Mutating a minibinder against a bacterial monooxygenase

The surface this binder covers is mostly helical, with hydrophobic side chains lying among serines and charged residues, and a loop and a short stretch of strand alongside. It belongs to an antibiotic biosynthesis monooxygenase from Alphaproteobacteria.

The target sequence is: MSVMVVIRFPVAHSAVVEWASKNSELLDPIVKLFDKHKRISHRAATSATEFVDFDEWPSAEAYAAFKAEAGPYIEKFETAFGHRSTDAIYEMVE

The 87-residue minibinder starts as: SAVLDALEDIARRDPEIEREMEESRDPATLRAAFTQVLRRLRARPEFRYMLSDESISTLARHAVELALGGISADETLHRLAVAIEFT

Here is the predicted structure of the unmutated complex.
């Protein structure tokens, strides 16, 4: 059963895009792991103070495997960026 | 990456834009070319919610900096795709 993972950053999307455009080398290993673990879709939403990713994955196990492998790269990114994200996992209603 | 594949497809379908991204040294020409590629990406339903006018502007500005710094159009599009896929 596929899952929707909701990731929240405590900054607007524009701030994350600006950082990401200048620091793609820190993000490249994470993005490669999206492909490896078969992320199905990605959408972004934002307010003035918060950026939210909506990422669909084939299963909770696929997301967990992604997270385990990406963990060191995510830690490095969030340390350099200076902001921590949270995640929440929802089963798709089908 | 689905984003990179789409960016490359958009560039290949418009040889003038592809040439401008690769060959121009004029910042305004470069910005217009990268902006148009990013707008066409956003026009595709699967990417519509991954970009805003503000994010396209930010990404195009950075692409101009890369191009003027000697980074190839292919590598520039790869770096933009990474940022888009992540954000």
């Amino acid at each position: 059963m596929s899952v929707m993972v909701v990731i929240r950053f405590p900054v607007a999307h524009s701030a994350v895009v600006e950082w990401a455009s200048k620091n793609s080398e820190l993000l490249d290993p994470i993005v490669k792991l999206f492909d490896k673990h078969k992320r199905i879709s990605h959408r972004a939403a934002t307010s003035a103070t918060e950026f939210v990713d909506f990422d669909e994955w084939p299963s909770a196990e696929a997301y967990a495997a992604f997270k385990a492998e990406a963990g060191p790269y995510i830690e490095k990114f969030e340390t350099a960026f200076g902001h921590r994200s949270t995640d929440a996992i929802y089963e798709m209603v089908e | 990456s689905a984003v990179l594949d789409a960016l490359e497809d958009i560039a290949r379908r418009d040889p003038e834009i592809e040439r401008e991204m690769e060959e121009s040294r004029d910042p305004a020409t470069l910005r217009a070319a990268f902006t148009q590629v990013l707008r066409r990406l956003r026009a595709r339903p699967e990417f519509r919610y991954m970009l805003s006018d503000e994010s396209i502007s930010t990404l195009a500005r950075h692409a101009v900096e890369l191009a003027l710094g000697g980074i190839s159009a292919d590598e520039t599009l790869h770096r933009l795709a990474v940022a888009i896929e992540f954000t």

All structures and binding effects described here are computed, and none has been measured. Each variant is made from, and compared with, the best design so far, called the reference.

1. What happens on mutating the binder's histidine 62 to leucine? Predicted binding is reduced. His62, in helix 4, rests against the target's Ser21 and Lys22 and hydrogen-bonds to the Ser21 backbone. Leucine still touches Ser21, but loses Lys22 and has no polar group to form the bond, which probably accounts for the decline.

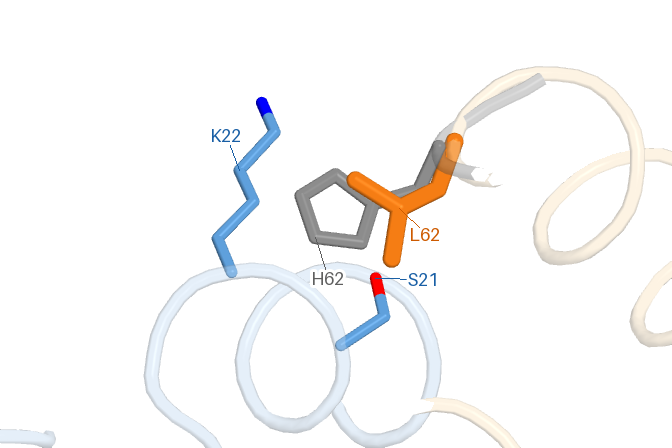
Histidine 62 to leucine beside the target's Ser21 and Lys22, with the old side chain gray, the new one orange and target residues blue. The close-ups each come from a single predicted structure, whose polar contacts are dashed; only those that persist from model to model count as bonds in the text.

2. How does valine 82 to phenylalanine fare, in the binder's helix 5? It is disfavored by the calculation. Valine sits against the target's Ser24, Leu27 and Asp28, while the ring gives up Ser24 and reaches Val31. The larger side chain may fit this part of the surface less neatly.

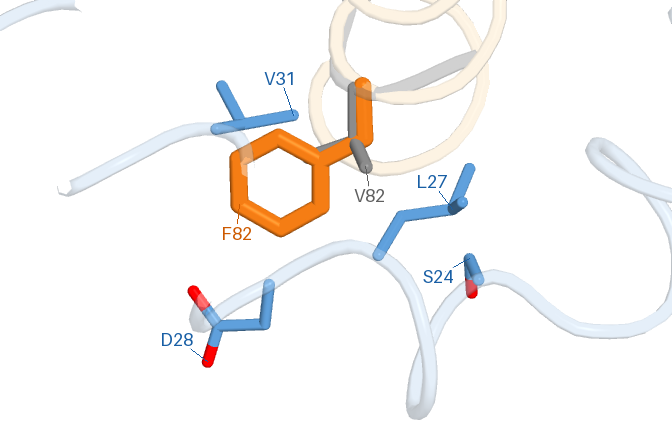
Valine 82 to phenylalanine, with the target's Ser24, Leu27, Asp28 and Val31.

3. What about threonine 76 to valine, in the same helix? Predicted binding is essentially unchanged, and the starting design remains the reference. Neither residue keeps a steady contact with the target, so exchanging a hydroxyl for a methyl presumably matters little here.

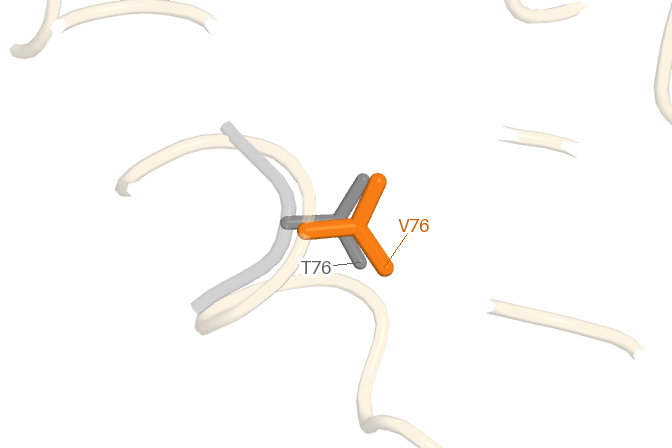
Threonine 76 to valine, with no target residue near enough to draw.

4. What comes of pairing leucine 59 to proline with glutamate 85 to asparagine? This variant is a far poorer predicted binder. In the reference, Leu59 touches the target's Val17, while Glu85 meets the target's Val31 and holds its Arg39 through a salt bridge and a backbone hydrogen bond. The variant cannot be placed reliably on the target. Proline may distort helix 4, and asparagine lacks the charge for a salt bridge, but their effects cannot be separated.

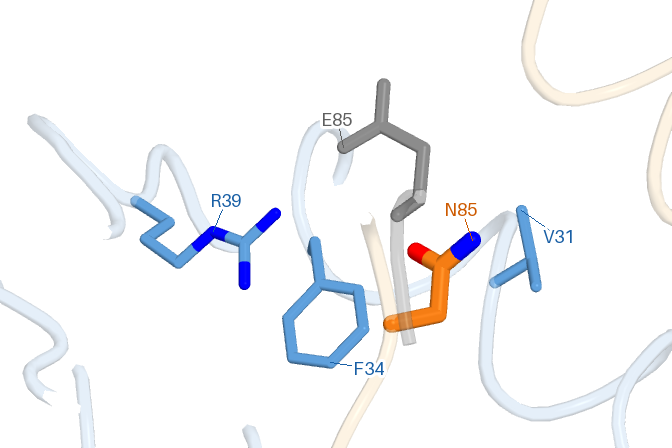
Glutamate 85 to asparagine, with the target's Val31, Phe34 and Arg39.

5. What does tyrosine 49 to histidine do, in a binder loop? Predicted binding is improved, and the variant becomes the reference. Both rings lie against the target's Arg43. Elsewhere, the binder's Phe86 gains contact with the target's Val31, and its Thr87 settles against the target's His13, while binder Met50 and Glu54 release target His42 and Ser14, respectively. These mixed changes offer no clear explanation for the gain.

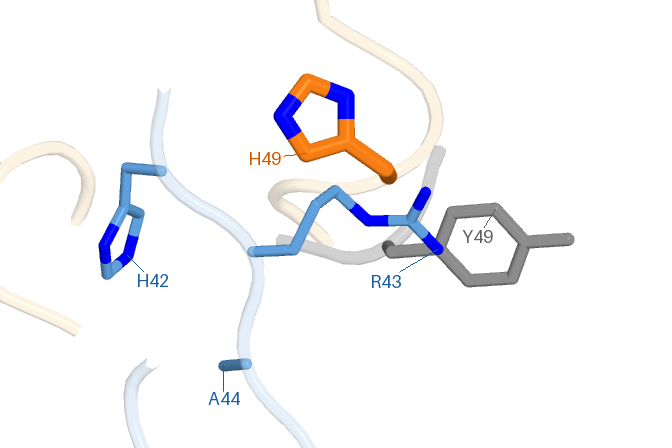
Tyrosine 49 to histidine, beside the target's His42, Arg43 and Ala44.

6. How do serine 55 to isoleucine and alanine 83 to glutamate fare together? They are strongly disfavored by the calculation. The binder's Ser55 touches the target's Val17, and its Ala83 touches the target's Ala20, but no dependable bound arrangement emerges once they are replaced. A long, charged side chain facing a small nonpolar one is a plausible problem, although the bulkier isoleucine could also contribute.

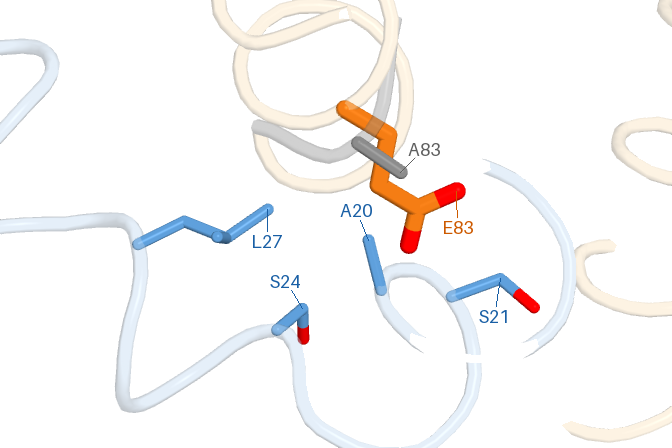
Alanine 83 to glutamate, with the target's Ala20, Ser21, Ser24 and Leu27.

7. What follows from threonine 58 to lysine with arginine 79 to histidine? Predicted binding is greatly reduced. The binder's Thr58 lies against the target's Val17 and Glu18. Lysine leaves Val17, forms a salt bridge with Glu18 and hydrogen-bonds to the target's Ser14. At binder position 79, histidine keeps arginine's contact with the target's Ser24 and adds a hydrogen bond. The contacts hardly explain so large a loss, and they show that added polar bonds need not improve a design.

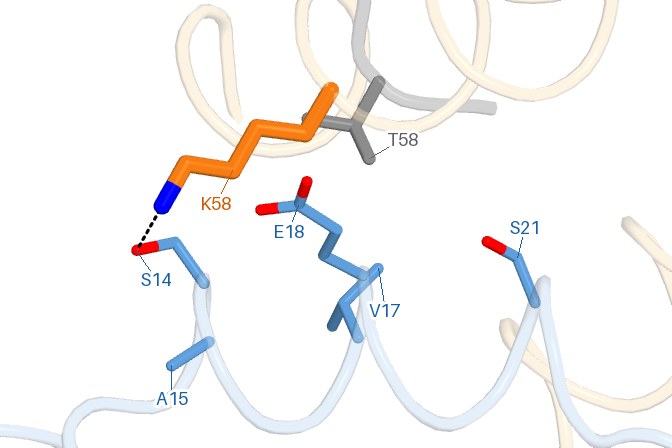
Threonine 58 to lysine, near the target's Ser14, Val17 and Glu18.

8. What is the effect of alanine 83 to valine with threonine 87 to isoleucine? The variant is a better predicted binder, and both mutations pass into the reference. Val83 keeps contact with the target's Ala20 and extends to its Ser21. Ile87, the binder's last residue, loses the target's Val16 but stays against its His13 and Val17, and backbone hydrogen bonding now reaches the target's His42 as well as His13. The binder's Phe86 also gains the target's Phe34. Fuller nonpolar packing may be the reason, though neither mutation can be credited alone.

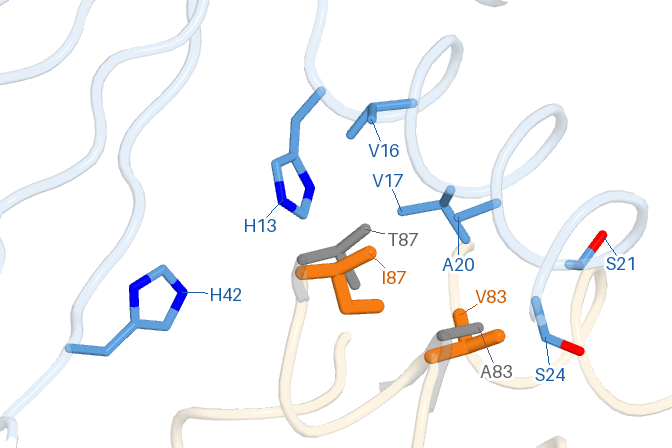
Threonine 87 to isoleucine and alanine 83 to valine, with the target's His13, Val17, Ala20, Ser21 and His42.

9. Where do serine 55 to leucine and phenylalanine 86 to valine lead? They give a poorer predicted binder. Leu55 reaches the target's His13 and Val17, where serine only grazes Val17. Phe86, however, spans the target's Leu27, Val31, Phe34 and Phe77, and valine retains only Leu27 and Phe34. Thinner coverage of this hydrophobic patch probably outweighs anything the leucine adds.

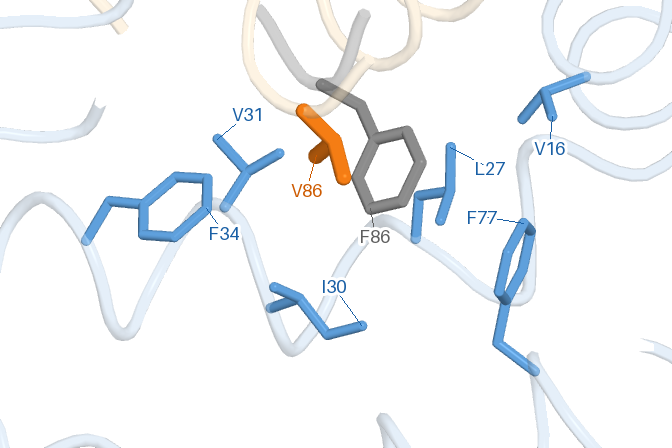
Phenylalanine 86 to valine, among the target's Leu27, Val31, Phe34 and Phe77.

10. What about valine 83 to alanine together with phenylalanine 86 to isoleucine? Predicted binding is sharply reduced. With no trustworthy placement of the binder, the new contacts are unknown. Both mutations shrink an interface side chain, one facing the target's Ala20 and Ser21 and the other its hydrophobic patch, so together they may remove too much packing.

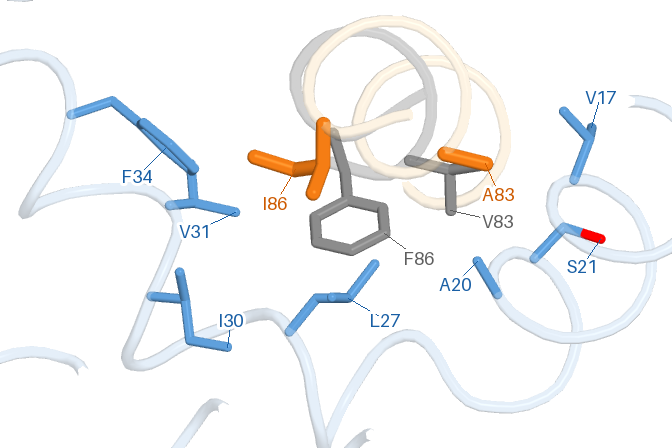
Phenylalanine 86 to isoleucine and valine 83 to alanine, with the target's Ala20, Ser21, Leu27, Val31 and Phe34.

11. How does the design respond to valine 82 to tyrosine with valine 83 to methionine? The pair is heavily disfavored by the calculation. Tyr82 stays on the target's Asp28 but trades its Leu27 for Val31, while Met83 adds the target's Ser24 to Ala20 and Ser21. Given the earlier result with phenylalanine, an aromatic ring seems ill suited to binder position 82, though methionine may share the blame.

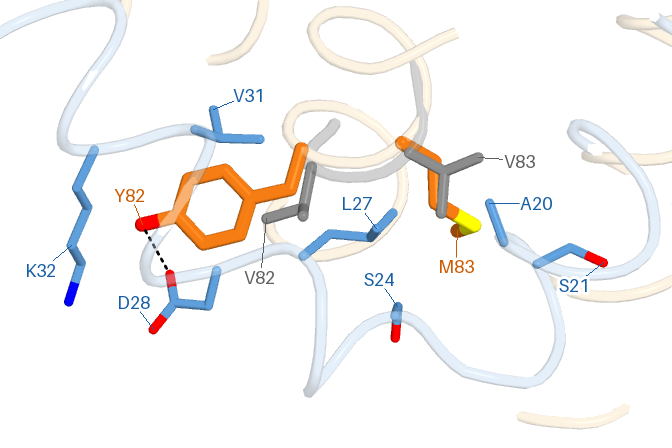
Valine 83 to methionine and valine 82 to tyrosine, with the target's Ala20, Ser21, Ser24, Leu27, Asp28 and Val31.

12. What results from histidine 49 to tyrosine with methionine 50 to arginine? The variant is favored by the calculation and becomes the reference. Tyr49, like histidine, touches the target's Arg43. Arg50 lies against the target's His42, whereas methionine has no steady partner, and the binder's Phe86 picks up the target's Ile30. The added packing may offset the closeness of Arg50 to the target's similarly charged Arg39. Since histidine earlier outperforms tyrosine, arginine is a tempting explanation, but it is not tested alone.

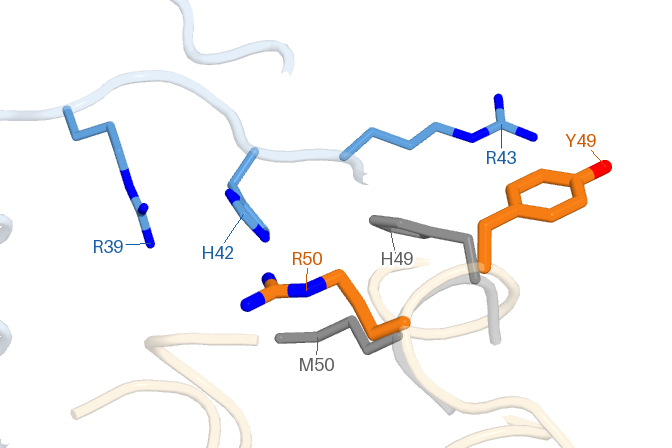
Histidine 49 to tyrosine and methionine 50 to arginine, beside the target's Arg39, His42 and Arg43.

13. What do threonine 58 to serine and histidine 78 to lysine do? Predicted binding is reduced. Without threonine's methyl group, Ser58 only brushes the target's Val17, Glu18 and Ser21. His78 makes a marginal contact with the target's Asp28, and lysine makes no lasting one. Looser packing at binder position 58 is a likely cause, though the pair leaves this unproven.

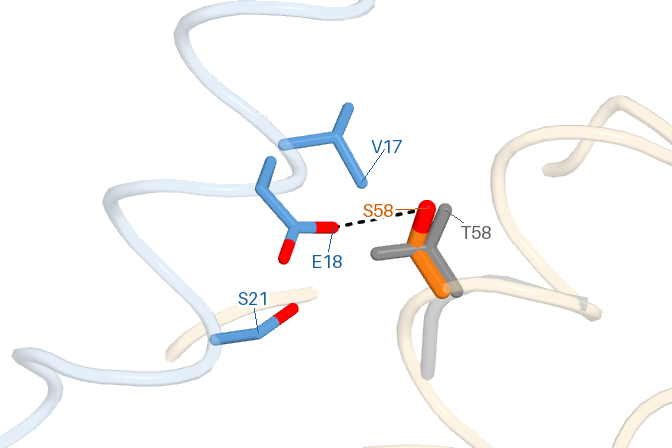
Threonine 58 to serine, with the target's Val17, Glu18 and Ser21.

14. How does arginine 50 to asparagine fare alongside arginine 79 to glutamine? Predicted binding is about the same, so neither is kept. Asn50 escapes the like charge of the target's Arg39 and hydrogen-bonds to its His42 and the backbone of its Ala44. Gln79 bonds to the target's Ser24, which arginine scarcely reaches, while the binder's Tyr49 loses the target's Arg43. The new hydrogen bonds may do little more than replace bonds to water.

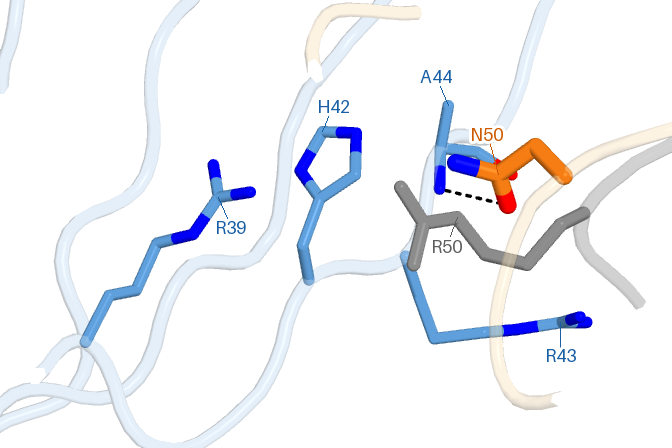
Arginine 50 to asparagine, with the target's Arg39, His42, Arg43 and Ala44.

15. What happens with arginine 61 to tyrosine, in the binder's helix 4? Predicted binding is practically unchanged, and the reference stands. Arginine forms a salt bridge with the target's Glu18, while tyrosine finds no steady partner. The bridge apparently contributes little, as is common for charge pairs exposed to water.

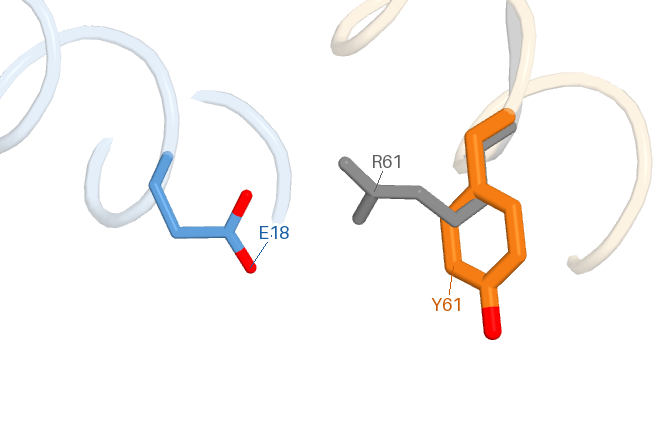
Arginine 61 to tyrosine, near the target's Glu18.

16. What comes of serine 55 to isoleucine with isoleucine 87 to serine? This is a much poorer predicted binder. Ile55 broadens serine's slight contact to cover the target's His13, Ser14 and Val17. Ser87 keeps the backbone hydrogen bond to the target's His42, but loses the one to His13 and the packing against Val17. The loss of a nonpolar terminal side chain is a reasonable suspect, yet Ile55 also appears in variant 6 and cannot be cleared.

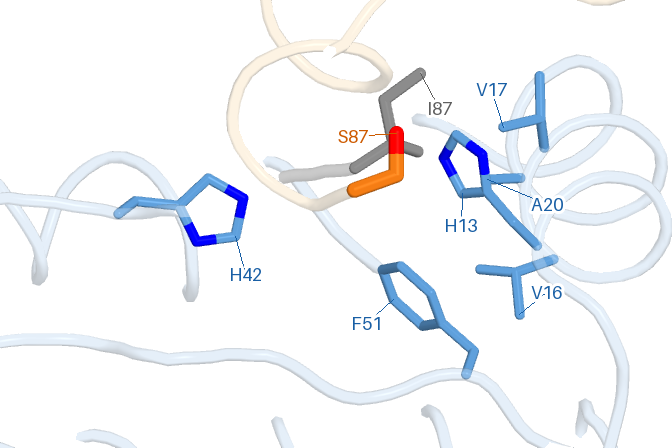
Isoleucine 87 to serine, with the target's His13, Val16, Val17 and His42.

17. What is the effect of phenylalanine 86 to asparagine with isoleucine 87 to valine? Predicted binding is greatly reduced. Asn86 still touches the target's Val31 and Phe34 and hydrogen-bonds to its Arg39, but abandons its Leu27, Ile30 and Phe77. Val87 meets the target's Val16, Leu27 and Phe51 as well as Val17, while losing the backbone bond to its His42. A small polar amide is probably a poor match for the hydrophobic patch, though the valine's share is unknown.

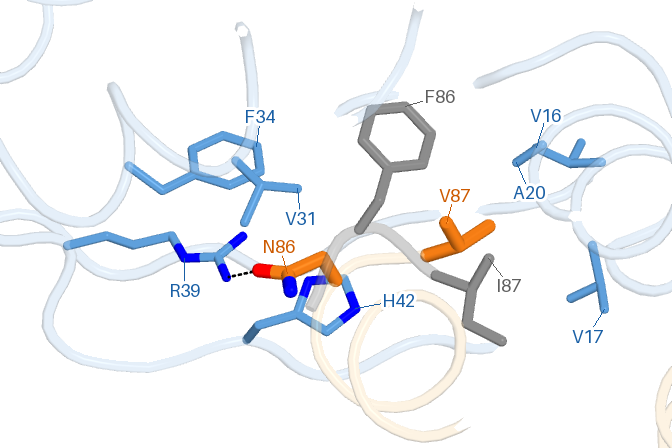
Isoleucine 87 to valine and phenylalanine 86 to asparagine, with the target's Val16, Val17, Val31, Phe34, Arg39 and His42.

The best design overall is variant 12, a far better predicted binder than the start. It carries methionine 50 to arginine, alanine 83 to valine and threonine 87 to isoleucine, with position 49 back at its original tyrosine.

Its sequence is: SAVLDALEDIARRDPEIEREMEESRDPATLRAAFTQVLRRLRARPEFRYRLSDESISTLARHAVELALGGISADETLHRLAVVIEFI

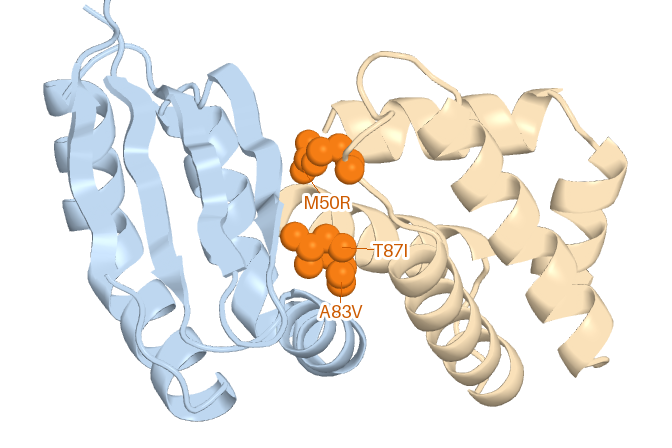
The whole final complex, with the target pale blue, the binder pale orange and side chains that differ from the start as orange spheres.

What, then, does this target want from a binder? The predictions favor an interface carried by nonpolar side chains near the binder's end. Phe86 covers the target's Leu27, Ile30, Val31, Phe34 and Phe77, with compact valines at binder positions 82 and 83 nearby. The binder's Ile87 rests on the target's Val17 and makes backbone hydrogen bonds with its His13 and His42.

Around this core, the favored design keeps Thr58 against the target's Val17 and Glu18, His62 bonded to the target's Ser21 backbone, and Glu85 beside the target's Val31 and Arg39. Binder position 50 appears to accept either arginine or asparagine against the target's His42, and positions 61 and 76 tolerate the replacements tried.

The calculations argue against aromatic rings at binder position 82 and leucine at 62. On the evidence of paired mutations only, they also discourage smaller residues at 86, serine at 87, glutamate at 83, proline at 59, lysine or serine at 58, and bulky nonpolar residues at 55. Extra hydrogen bonds and salt bridges do not reliably improve predicted binding, so preserving the hydrophobic fit comes first.